Engineer: The target is 50S ribosomal protein L22 from candidate phyla bacteria: MESFAYQKYLRISSKKLVRLVSPLRGTSVEEALAAMQQLPSPHTNLVAKAIKSAYANLKVKKEEDISEKDAIIKSVIVEQSFRLKRLNPRARGRRDIIHRRFSHLKCVVTDEVSSNR

The starting antibody Fv, numbered sequentially along each chain, is: VH: EVQLQESGPSLVKPSQTLSLTCSVTGDSITDGLWSWIRKFPGNKLEYMGYIFLVIITQYHPSLKSRISITRDTSKNQYYLQLNSVTTEDTATYYCASDNLEVWGAGTTVTVSS VL: DIVLTQSPATLSVTPGDSVSLSCRASQSVSFILHWYQQKSHESPRLLIKYISDRDSGIPSRFSGSGSGTDFTLSINSVETEDFGMYFCQQDYNFPYTFGGGTKLEIK

Predicted structure:
């Protein structure tokens, strides 16, 4: 059984976010949260929030309390989002284009145990 | 400037354990992701695994039963241990920093009787 | 495992030529694709990270492009020091993988 959380429009570059989350695949929620506490990055709270949300959703879907040790991060996917706030029709001498850097983070958590145990 | 240097035996007998050390200068290994990569004869590169904080390790699935990556932050070193080696483990072994931006010089290890 | 297929396997050029090296992934690696150079008897050297970002100290004649599954390393006006092996690498999904390489050699 698995569940997920999407965290959209995070004010962090996709490259910085990838560096934080890429080592977490295949770890337990417990290990991943502990790792986020040890890192000096100001963005670790964004990652921890996504993990906690996915884990909470798994508990709701299972209708039972599952240990953080038994919940495994199946995948973490970082998407770069580019959003134009406004694009005015082109008029003589006037154009308004707004570019913002955001990232999306999808965290998938599962209770399934690897056969390699 | 960050620098990595591999050390260890150049010759290992089959069925023995290969042990390599990566010594890191110019940066602390405490907060980073630290990798081992090997290059086989024929220019094939294989990402063997990493250690991220002492808590998290990841190993290539083909090596998972016999590989260990550990660290000693007081020496600013991290280690590769590969058990039960065969001639197929003959390769040049590299340690590499977070994001593979800095590589050691490499050490060639031959597995032979 | 994500397989990275590089083509051509060997590329023979004269200094001053401009070239493109291809890397194709067996499934999407998003933007998480990097390029390395390895000369004889040297360690791999990071050239381009995240498709198009040159690493510090990399000459502007090197550029990267692509998305998803198809990626290109371009070298404008090849210099004699550029001959060697070139590898693409993904760290989107574990196990992380390298391409088989392209050898750039003098014609």
């Amino acid at each position: 059984m698995e569940s997920f959380a999407y965290q959209k429009y995070l004010r962090i570059s996709s490259k910085k976010l990838v560096r934080l989350v890429s080592p977490l695949r295949g770890t337990s929620v417990e290990e991943a949260l502990a790792a986020m506490q040890q890192l000096p990055s100001p963005h670790t709270n964004l990652v921890a929030k996504a993990i906690k949300s996915a884990y909470a959703n798994l508990k709701v879907k299972k209708e039972e309390d599952i240990s953080e040790k038994d919940a495994i991060i199946k995948s973490v996917i970082v998407e770069q989002s580019f959003r134009l706030k406004r694009l005015n029709p082109r008029a003589r001498g006037r154009r308004d284009i707004i570019h913002r850097r955001f990232s999306h983070l999808k965290c998938v958590v599962t209770d399934e145990v690897s056969s390699n145990r | 400037e960050v620098q990595l240097q591999e050390s260890g035996p150049s010759l290992v007998k089959p069925s023995q354990t290969l042990s390599l050390t990566c010594s890191v200068t110019g940066d602390s290994i405490t907060d980073g992701l630290w990798s081992w990569i090997r290059k086989f004869p024929g220019n094939k590169l294989e990402y063997m695994g990493y250690i991220f904080l002492v808590i998290i390790t990841q190993y290539h699935p083909s090596l998972k039963s016999r590989i260990s990556i550990t660290r000693d932050t007081s020496k600013n070193q991290y280690y590769l241990q590969l058990n039960s080696v065969t001639t197929e483990d003959t390769a040049t072994y590299y340690c590499a920093s977070d994001n593979l931006e800095v590589w050691g010089a490499g050490t060639t290890v031959t597995v032979s009787s | 495992d994500i397989v990275l297929t590089q083509s051509p396997a060997t590329l023979s050029v004269t200094p001053g030529d401009s070239v493109s090296l291809s890397c194709r992934a067996s499934q999407s690696v998003s933007f998480i694709l990097h390029w390395y150079q390895q000369k004889s008897h040297e360690s791999p050297r990071l050239l381009i990270k995240y498709i198009s970002d040159r690493d510090s100290g990399i000459p502007s004649r090197f550029s990267g492009s692509g998305s998803g599954t198809d990626f290109t390393l371009s070298i404008n006006s090849v210099e004699t020091e550029d001959f060697g092996m070139y590898f693409c690498q993904q760290d989107y999904n574990f196990p992380y993988t390298f391409g088989g390489g392209t050898k750039l050699e003098i014609k």

Analyst: All structures and outcomes here are computed, not measured in experiments.

Engineer: The first step is VL Y92I, replacing a tyrosine in CDR-L3 whose backbone hydrogen-bonds to target Arg25. Assess whether it damages binding.

Analyst: It does; predicted binding suffers, and the starting design remains the baseline. The variant cannot be placed reliably on the target, so its contacts offer no explanation.

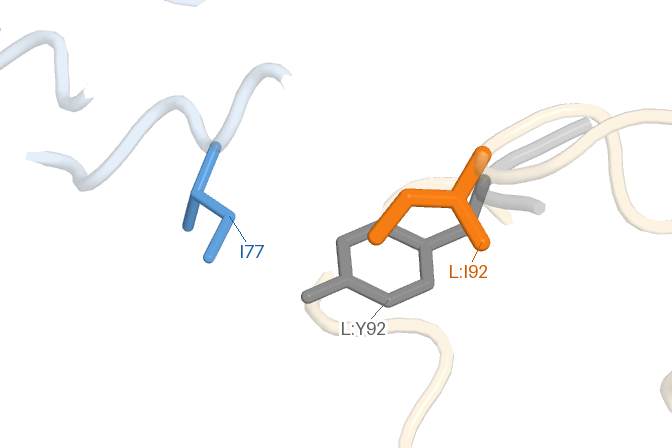
VL Y92I near target Ile77, with the old side chain gray, the new one orange and the target blue. Throughout, dashed lines are the polar contacts of just the one model drawn; the discussion ignores those that don't recur across predictions.

Engineer: VH Leu53, in CDR-H2, rests against target Ala35 and Leu39. What happens to affinity with L53T?

Analyst: Predicted affinity holds steady, and the baseline keeps leucine. Threonine still meets target Leu39 but no longer Ala35, which suggests that this position tolerates a smaller, more polar side chain.

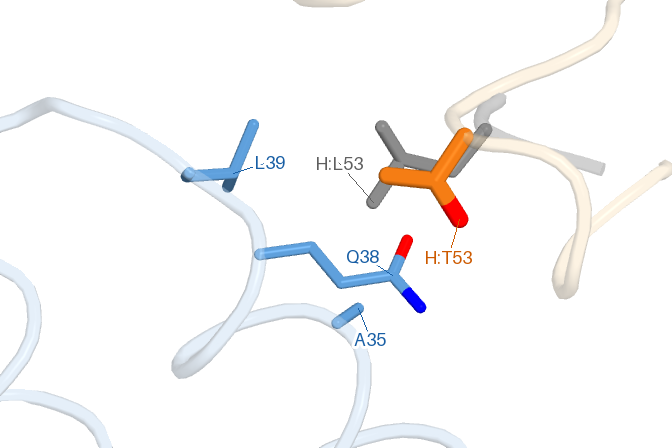
VH L53T with target Ala35, Gln38 and Leu39.

Engineer: Back to VL Tyr92 and its backbone bond to target Arg25. What's Y92W likely to do to binding?

Analyst: Likely diminish it, so tyrosine stays. The backbone bond survives, while VH Phe52 trades target Leu39 for Leu20 and Leu24, and VH Ile56 reaches target Ala35. The larger ring may shift how the Fv sits, though these contacts do not clearly explain the loss.

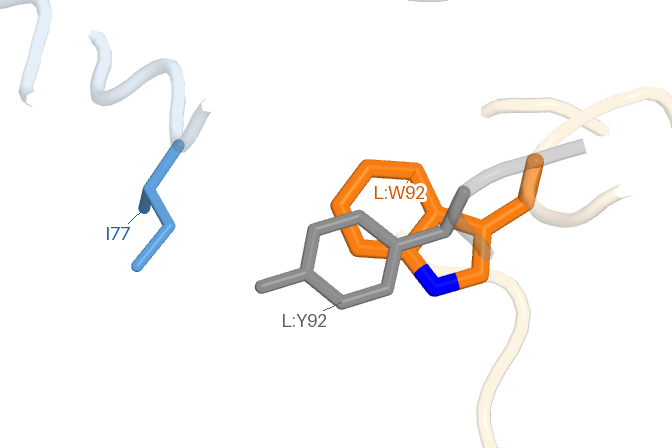
VL Y92W beside target Ile77.

Engineer: VL Tyr50, in CDR-L2, lies against target Lys15. Does the Fv bind better with Y50Q?

Analyst: No, it is predicted to bind far worse, and the baseline stands. No dependable arrangement of the complex emerges. An aromatic ring offers a broad face to the hydrocarbon stretch of a lysine, and flexible glutamine probably cannot stand in for it.

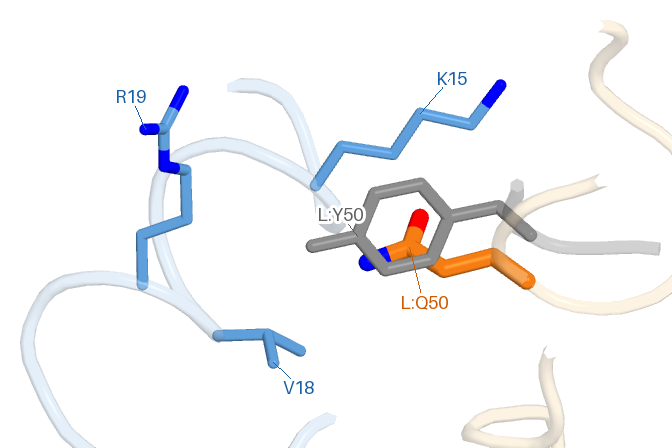
VL Y50Q with target Lys15, Val18 and Arg19.

Engineer: VH Leu33, in CDR-H1, contacts target Pro23. True or false: relative to the baseline, L33T would favor binding.

Analyst: False; modelled binding is about the same, so leucine stays. Threonine only grazes target Pro23, but VL Tyr96 gains a hydrogen bond to the backbone of target Ser22, VL Tyr92 meets target Ile77, and VH Pro61 meets target Asn116. These additions may offset the looser fit.

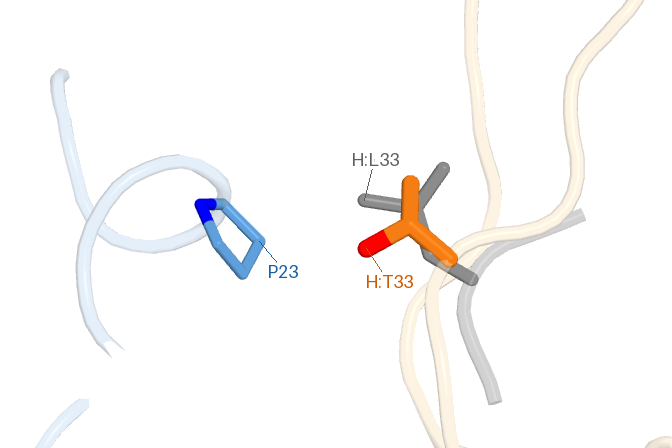
VH L33T beside target Pro23.

Engineer: VL Y92V puts valine in place of the tyrosine whose backbone bonds to target Arg25. Assess whether this replacement damages binding.

Analyst: It does; predicted binding suffers badly, with no trustworthy placement, and the baseline is unchanged. Isoleucine, tryptophan and valine all fall short, so tyrosine's particular size and shape may support this loop, even though the hydrogen bond comes from its backbone.

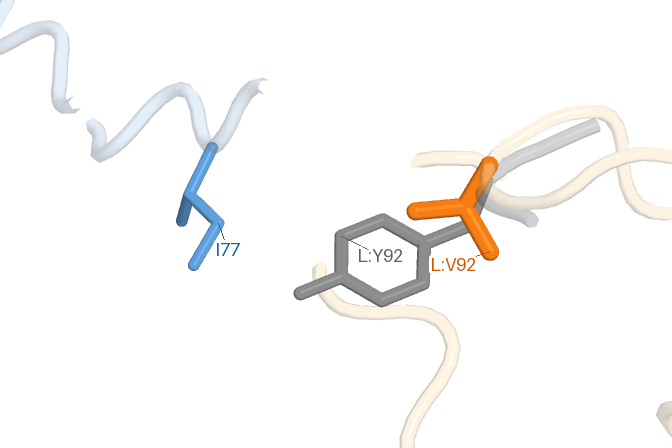
VL Y92V beside target Ile77.

Engineer: What happens to affinity when VL Y50E puts glutamate where the tyrosine lies against target Lys15?

Analyst: Computed affinity falls, so tyrosine stays. The loss is milder than with glutamine, perhaps because the negative charge suits lysine, but the structure is too uncertain to show a salt bridge. Both results suggest that the ring's packing is hard to replace.

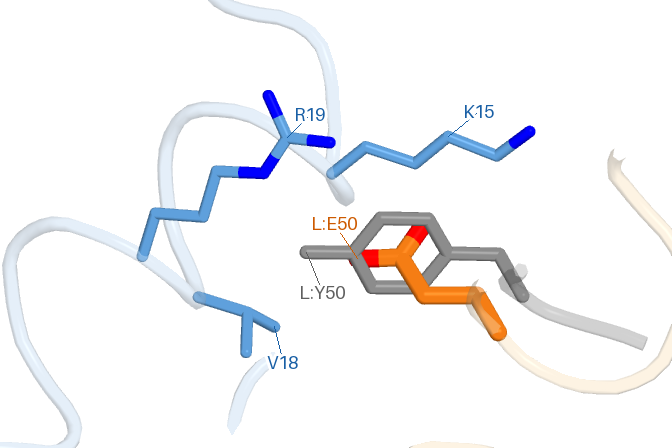
VL Y50E with target Lys15, Val18 and Arg19.

Engineer: VH Ile56, in CDR-H2, sits against target Thr27. What's I56R likely to do to binding?

Analyst: Likely diminish it greatly, so the baseline keeps isoleucine. The variant finds no convincing position on the target. A long, charged side chain may be difficult to accommodate where a compact hydrophobic one fits.

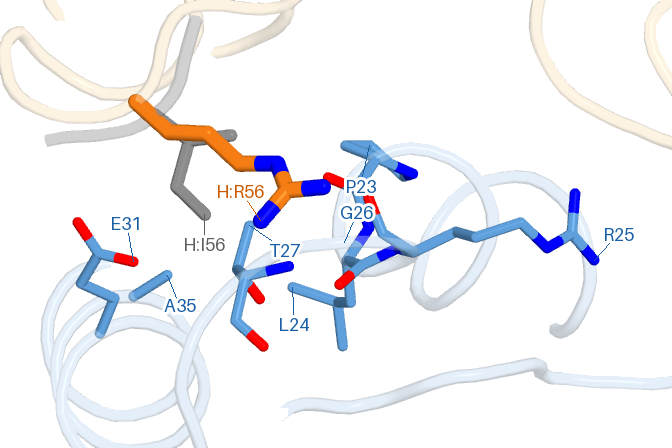
VH I56R overlaid on the baseline's pose, with target residues including Arg25, Thr27 and Glu31.

Engineer: Return to VH Leu53, which touches target Ala35 and Leu39. Does the Fv bind better with L53M?

Analyst: Yes, it is predicted to bind better, and this becomes the baseline. Methionine keeps the contact with target Ala35, while target Leu39 now meets VH Asp31. VH Phe52 leaves that leucine for target Leu20 and Leu24. The unbranched side chain may let its neighbors settle more comfortably. A similar shift of VH Phe52 accompanies VL Y92W, however, so that shift alone is no guarantee of a gain.

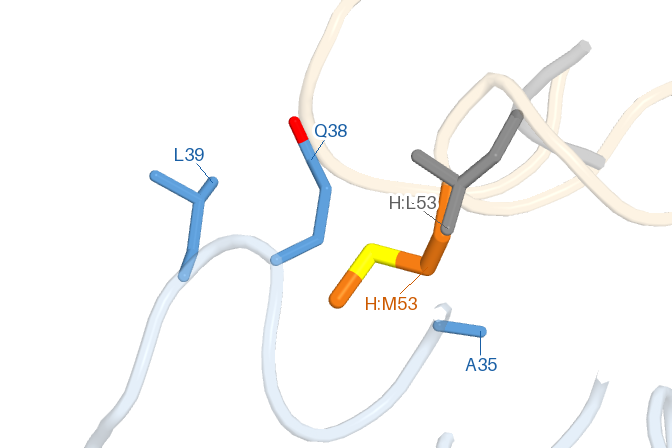
VH L53M with target Ala35, Gln38 and Leu39.

Engineer: VH Leu33 still contacts target Pro23. True or false: relative to the new baseline, L33E would favor binding.

Analyst: False; it is expected to disfavor binding strongly, and it is dropped. The complex cannot be modelled with confidence. Since threonine is tolerated here in the starting design, the likely trouble is the cost of burying a charge against proline's nonpolar ring.

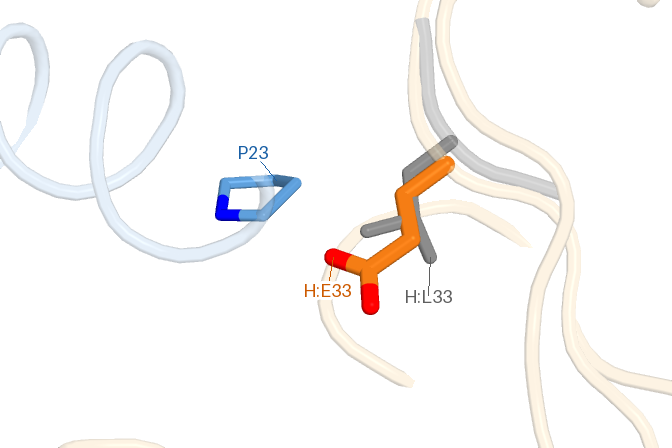
VH L33E beside target Pro23.

Engineer: In this baseline, the backbone of VH Thr30 in CDR-H1 hydrogen-bonds to target Gln38. Assess whether T30K damages binding.

Analyst: It does; modelled binding suffers heavily, so threonine stays. Lysine makes no lasting contact with the target. VH Phe52 gives up target Leu20 and Leu24, and together with VH Met53 it takes over target Leu39 from VH Asp31. VH Ile55 also meets target Glu31. The replacement appears to undo much of the rearrangement that comes with VH L53M.

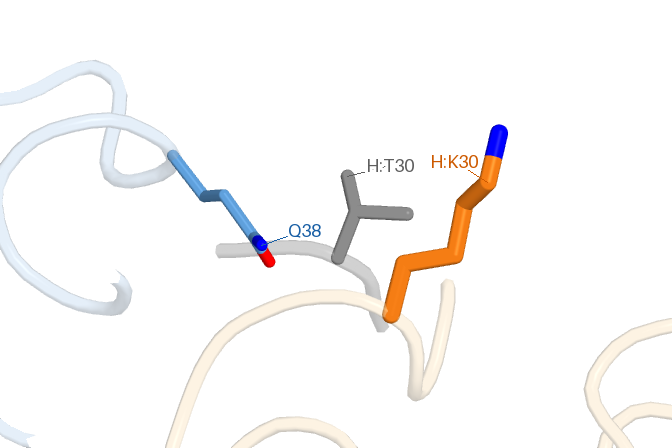
VH T30K beside target Gln38.

Engineer: VL Phe31, in CDR-L1, covers target Ser14, Lys15, Val18 and Gln80. What happens to affinity when F31I is introduced?

Analyst: Predicted affinity falls sharply, and the baseline stands. The variant's contacts are too uncertain to describe. Hydrophobicity alone seems insufficient here: branched isoleucine probably cannot span this patch as a flat ring does.

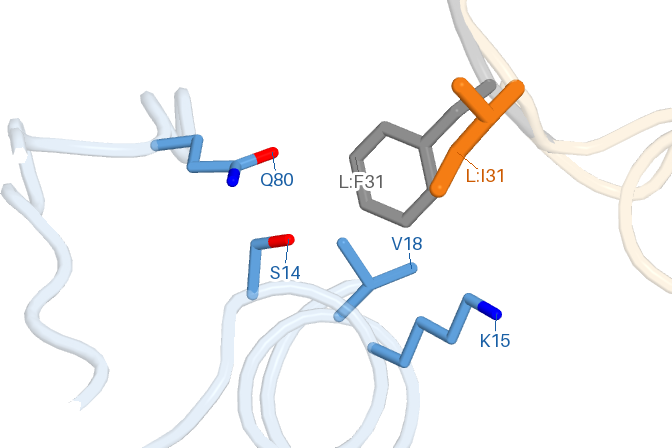
VL F31I with target Ser14, Lys15, Val18 and Gln80.

Engineer: VH Tyr50, in CDR-H2, leans on target Pro23 and hydrogen-bonds to its backbone. What's Y50V likely to do to binding?

Analyst: Likely diminish it severely, so it is not kept. There is no reliable bound structure. Valine has neither the hydroxyl nor the reach of tyrosine, and it may leave a gap beside the proline.

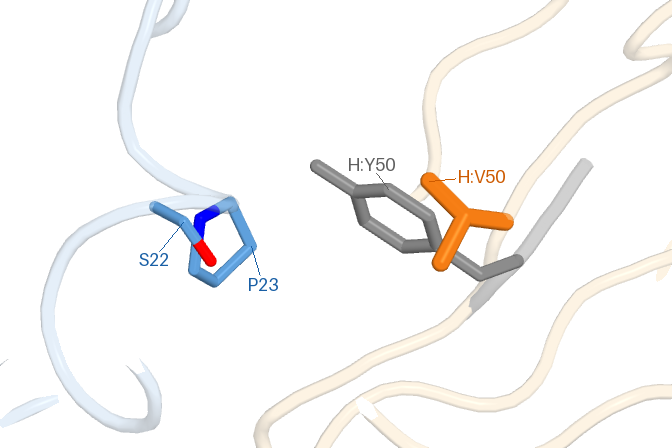
VH Y50V with target Ser22 and Pro23.

Engineer: Does the Fv bind better with VH Y50I, replacing that same tyrosine at target Pro23?

Analyst: No, about the same in the predictions, and the baseline keeps tyrosine. Isoleucine retains the packing against target Pro23 without the hydrogen bond, while VL Tyr96 gains one to target Ser22. The original bond therefore looks dispensable. Isoleucine's extra carbon may preserve a contact that valine cannot, though that is a small difference for so large a contrast.

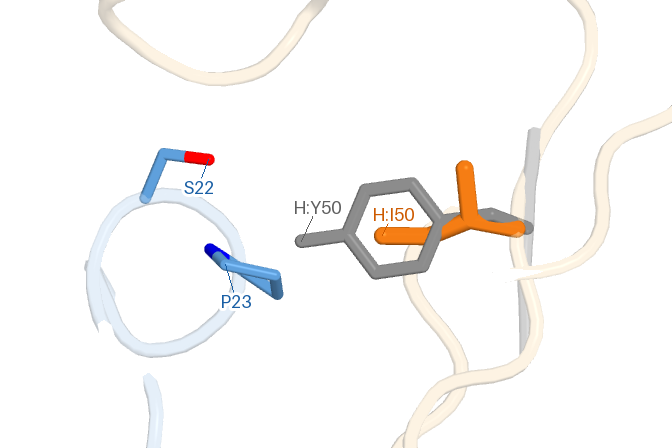
VH Y50I with target Ser22 and Pro23.

Engineer: Take VH Leu33 again, against target Pro23. True or false: relative to the baseline, L33P would favor binding.

Analyst: False; it is predicted to disfavor binding strongly, and leucine stays. The Fv has no well-defined placement. Proline restricts the backbone and removes its amide hydrogen, so it may distort CDR-H1 in a way that threonine does not.

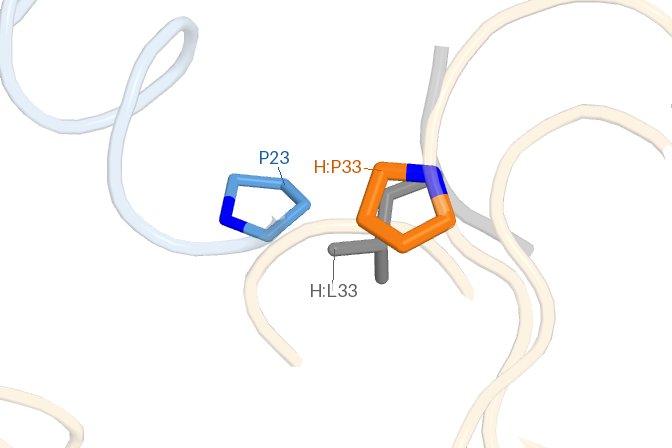
VH L33P beside target Pro23.

Engineer: VL Asp91, in CDR-L3, only brushes target Ser22. Assess whether D91G damages binding.

Analyst: It doesn't; predicted binding improves, and the replacement joins VH L53M in the baseline. Glycine also makes little contact with target Ser22. The new contacts are at target Gln38, which gains a hydrogen bond from the backbone of VH Met53 and packing from VH Ile55. The benefit seems indirect, perhaps from removing a poorly paired charge or letting the loop relax.

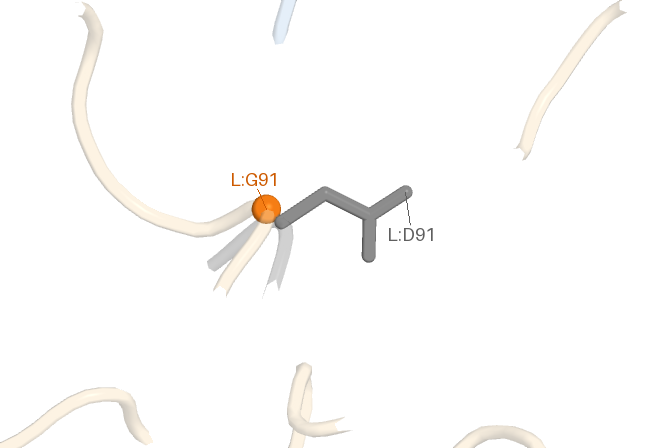
VL D91G, with no target residue near enough to be drawn.

Engineer: VH Asp31, in CDR-H1, touches target Leu39. What happens to affinity when D31T is introduced?

Analyst: Computed affinity rises, and this step is carried into the baseline. Threonine contacts both Gln38 and Leu39 of the target. VH Met53 reaches target Leu39, VH Val54 meets target Gln38, and framework residue VH Lys64 hydrogen-bonds to the backbone of target Asn116. The contacts gained in the previous step are lost. A neutral side chain with a methyl group plausibly suits the leucine better than a carboxylate does.

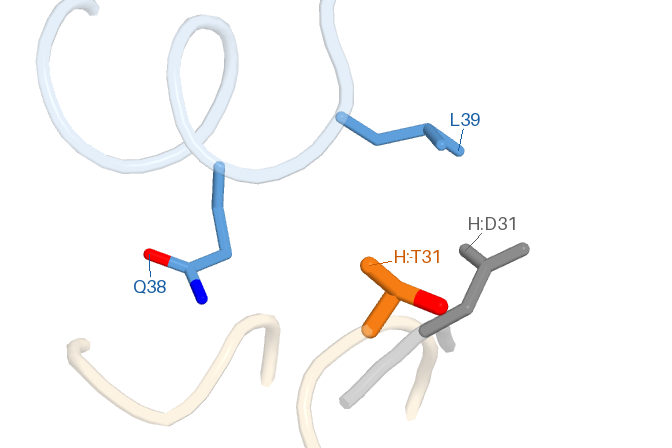
VH D31T with target Gln38 and Leu39.

Engineer: VH Asp98, in CDR-H3, forms a salt bridge with target Arg19 in the starting design but now hardly reaches it. What's D98R likely to do to binding?

Analyst: Likely diminish it greatly, so aspartate stays. The variant's position on the target is unresolved. Reversing the charge probably sets two arginines against each other, and repulsion can matter even where direct contact is slight.

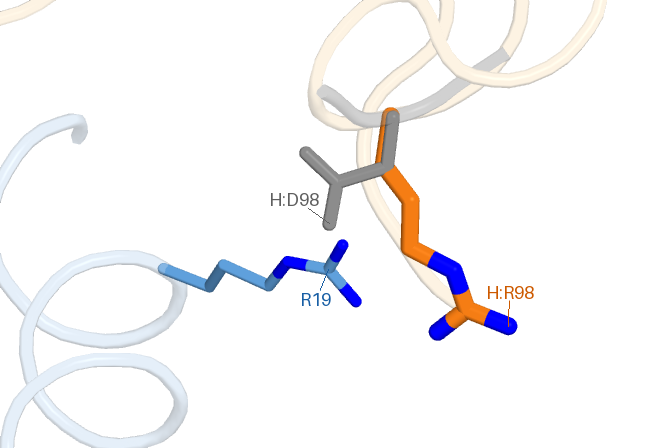
VH D98R overlaid on the baseline's pose, beside target Arg19.

Engineer: Which design is best overall?

Analyst: The one carrying VH L53M, VL D91G and VH D31T. It is predicted to bind far better than the start, and its interface is modelled with confidence. Its sequence is: VH: EVQLQESGPSLVKPSQTLSLTCSVTGDSITTGLWSWIRKFPGNKLEYMGYIFMVIITQYHPSLKSRISITRDTSKNQYYLQLNSVTTEDTATYYCASDNLEVWGAGTTVTVSS VL: DIVLTQSPATLSVTPGDSVSLSCRASQSVSFILHWYQQKSHESPRLLIKYISDRDSGIPSRFSGSGSGTDFTLSINSVETEDFGMYFCQQGYNFPYTFGGGTKLEIK

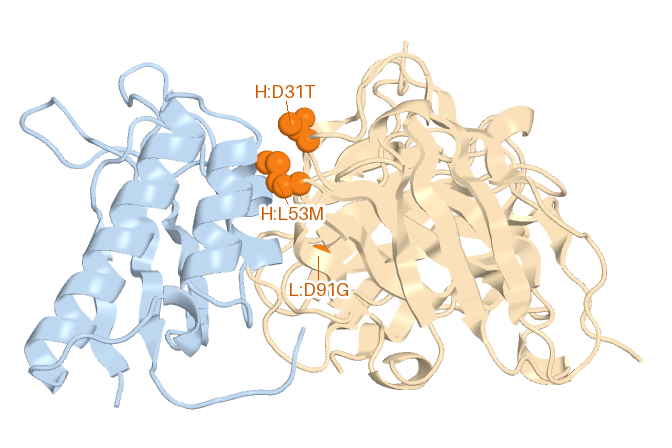
The whole final complex, with the target pale blue, the binder pale orange and the side chains that differ from the start as orange spheres.

Engineer: What does this target want from a binder?

Analyst: The predictions favor a largely nonpolar VH surface against the target's helical residues around Pro23 and Ala35. VH Phe52 covers target Leu20, Pro23, Leu24 and Met36, although no replacement tests it. Target Pro23 also meets VH Leu33 and VH Tyr50, where threonine and isoleucine, respectively, are tolerated. Near target Gln38 and Leu39, the preference is for flexible VH Met53 and neutral VH Thr31, with VH Thr30 keeping its backbone bond. Compact VH Ile56 suits the patch at target Thr27.

On VL, the predictions favor aromatic Phe31 and Tyr50 around target Lys15, along with Gly91 and Tyr92 in CDR-L3. Polar contacts persist from VL Asp53 to target Lys15, and from VH Gln58 and VL Asn93 to target Arg25, but their importance is untested.

They disfavor smaller, nonaromatic side chains at VL positions 31, 50 and 92, tryptophan at VL 92, valine at VH 50, glutamate or proline at VH 33, and long, positively charged side chains at VH 30, 56 and 98.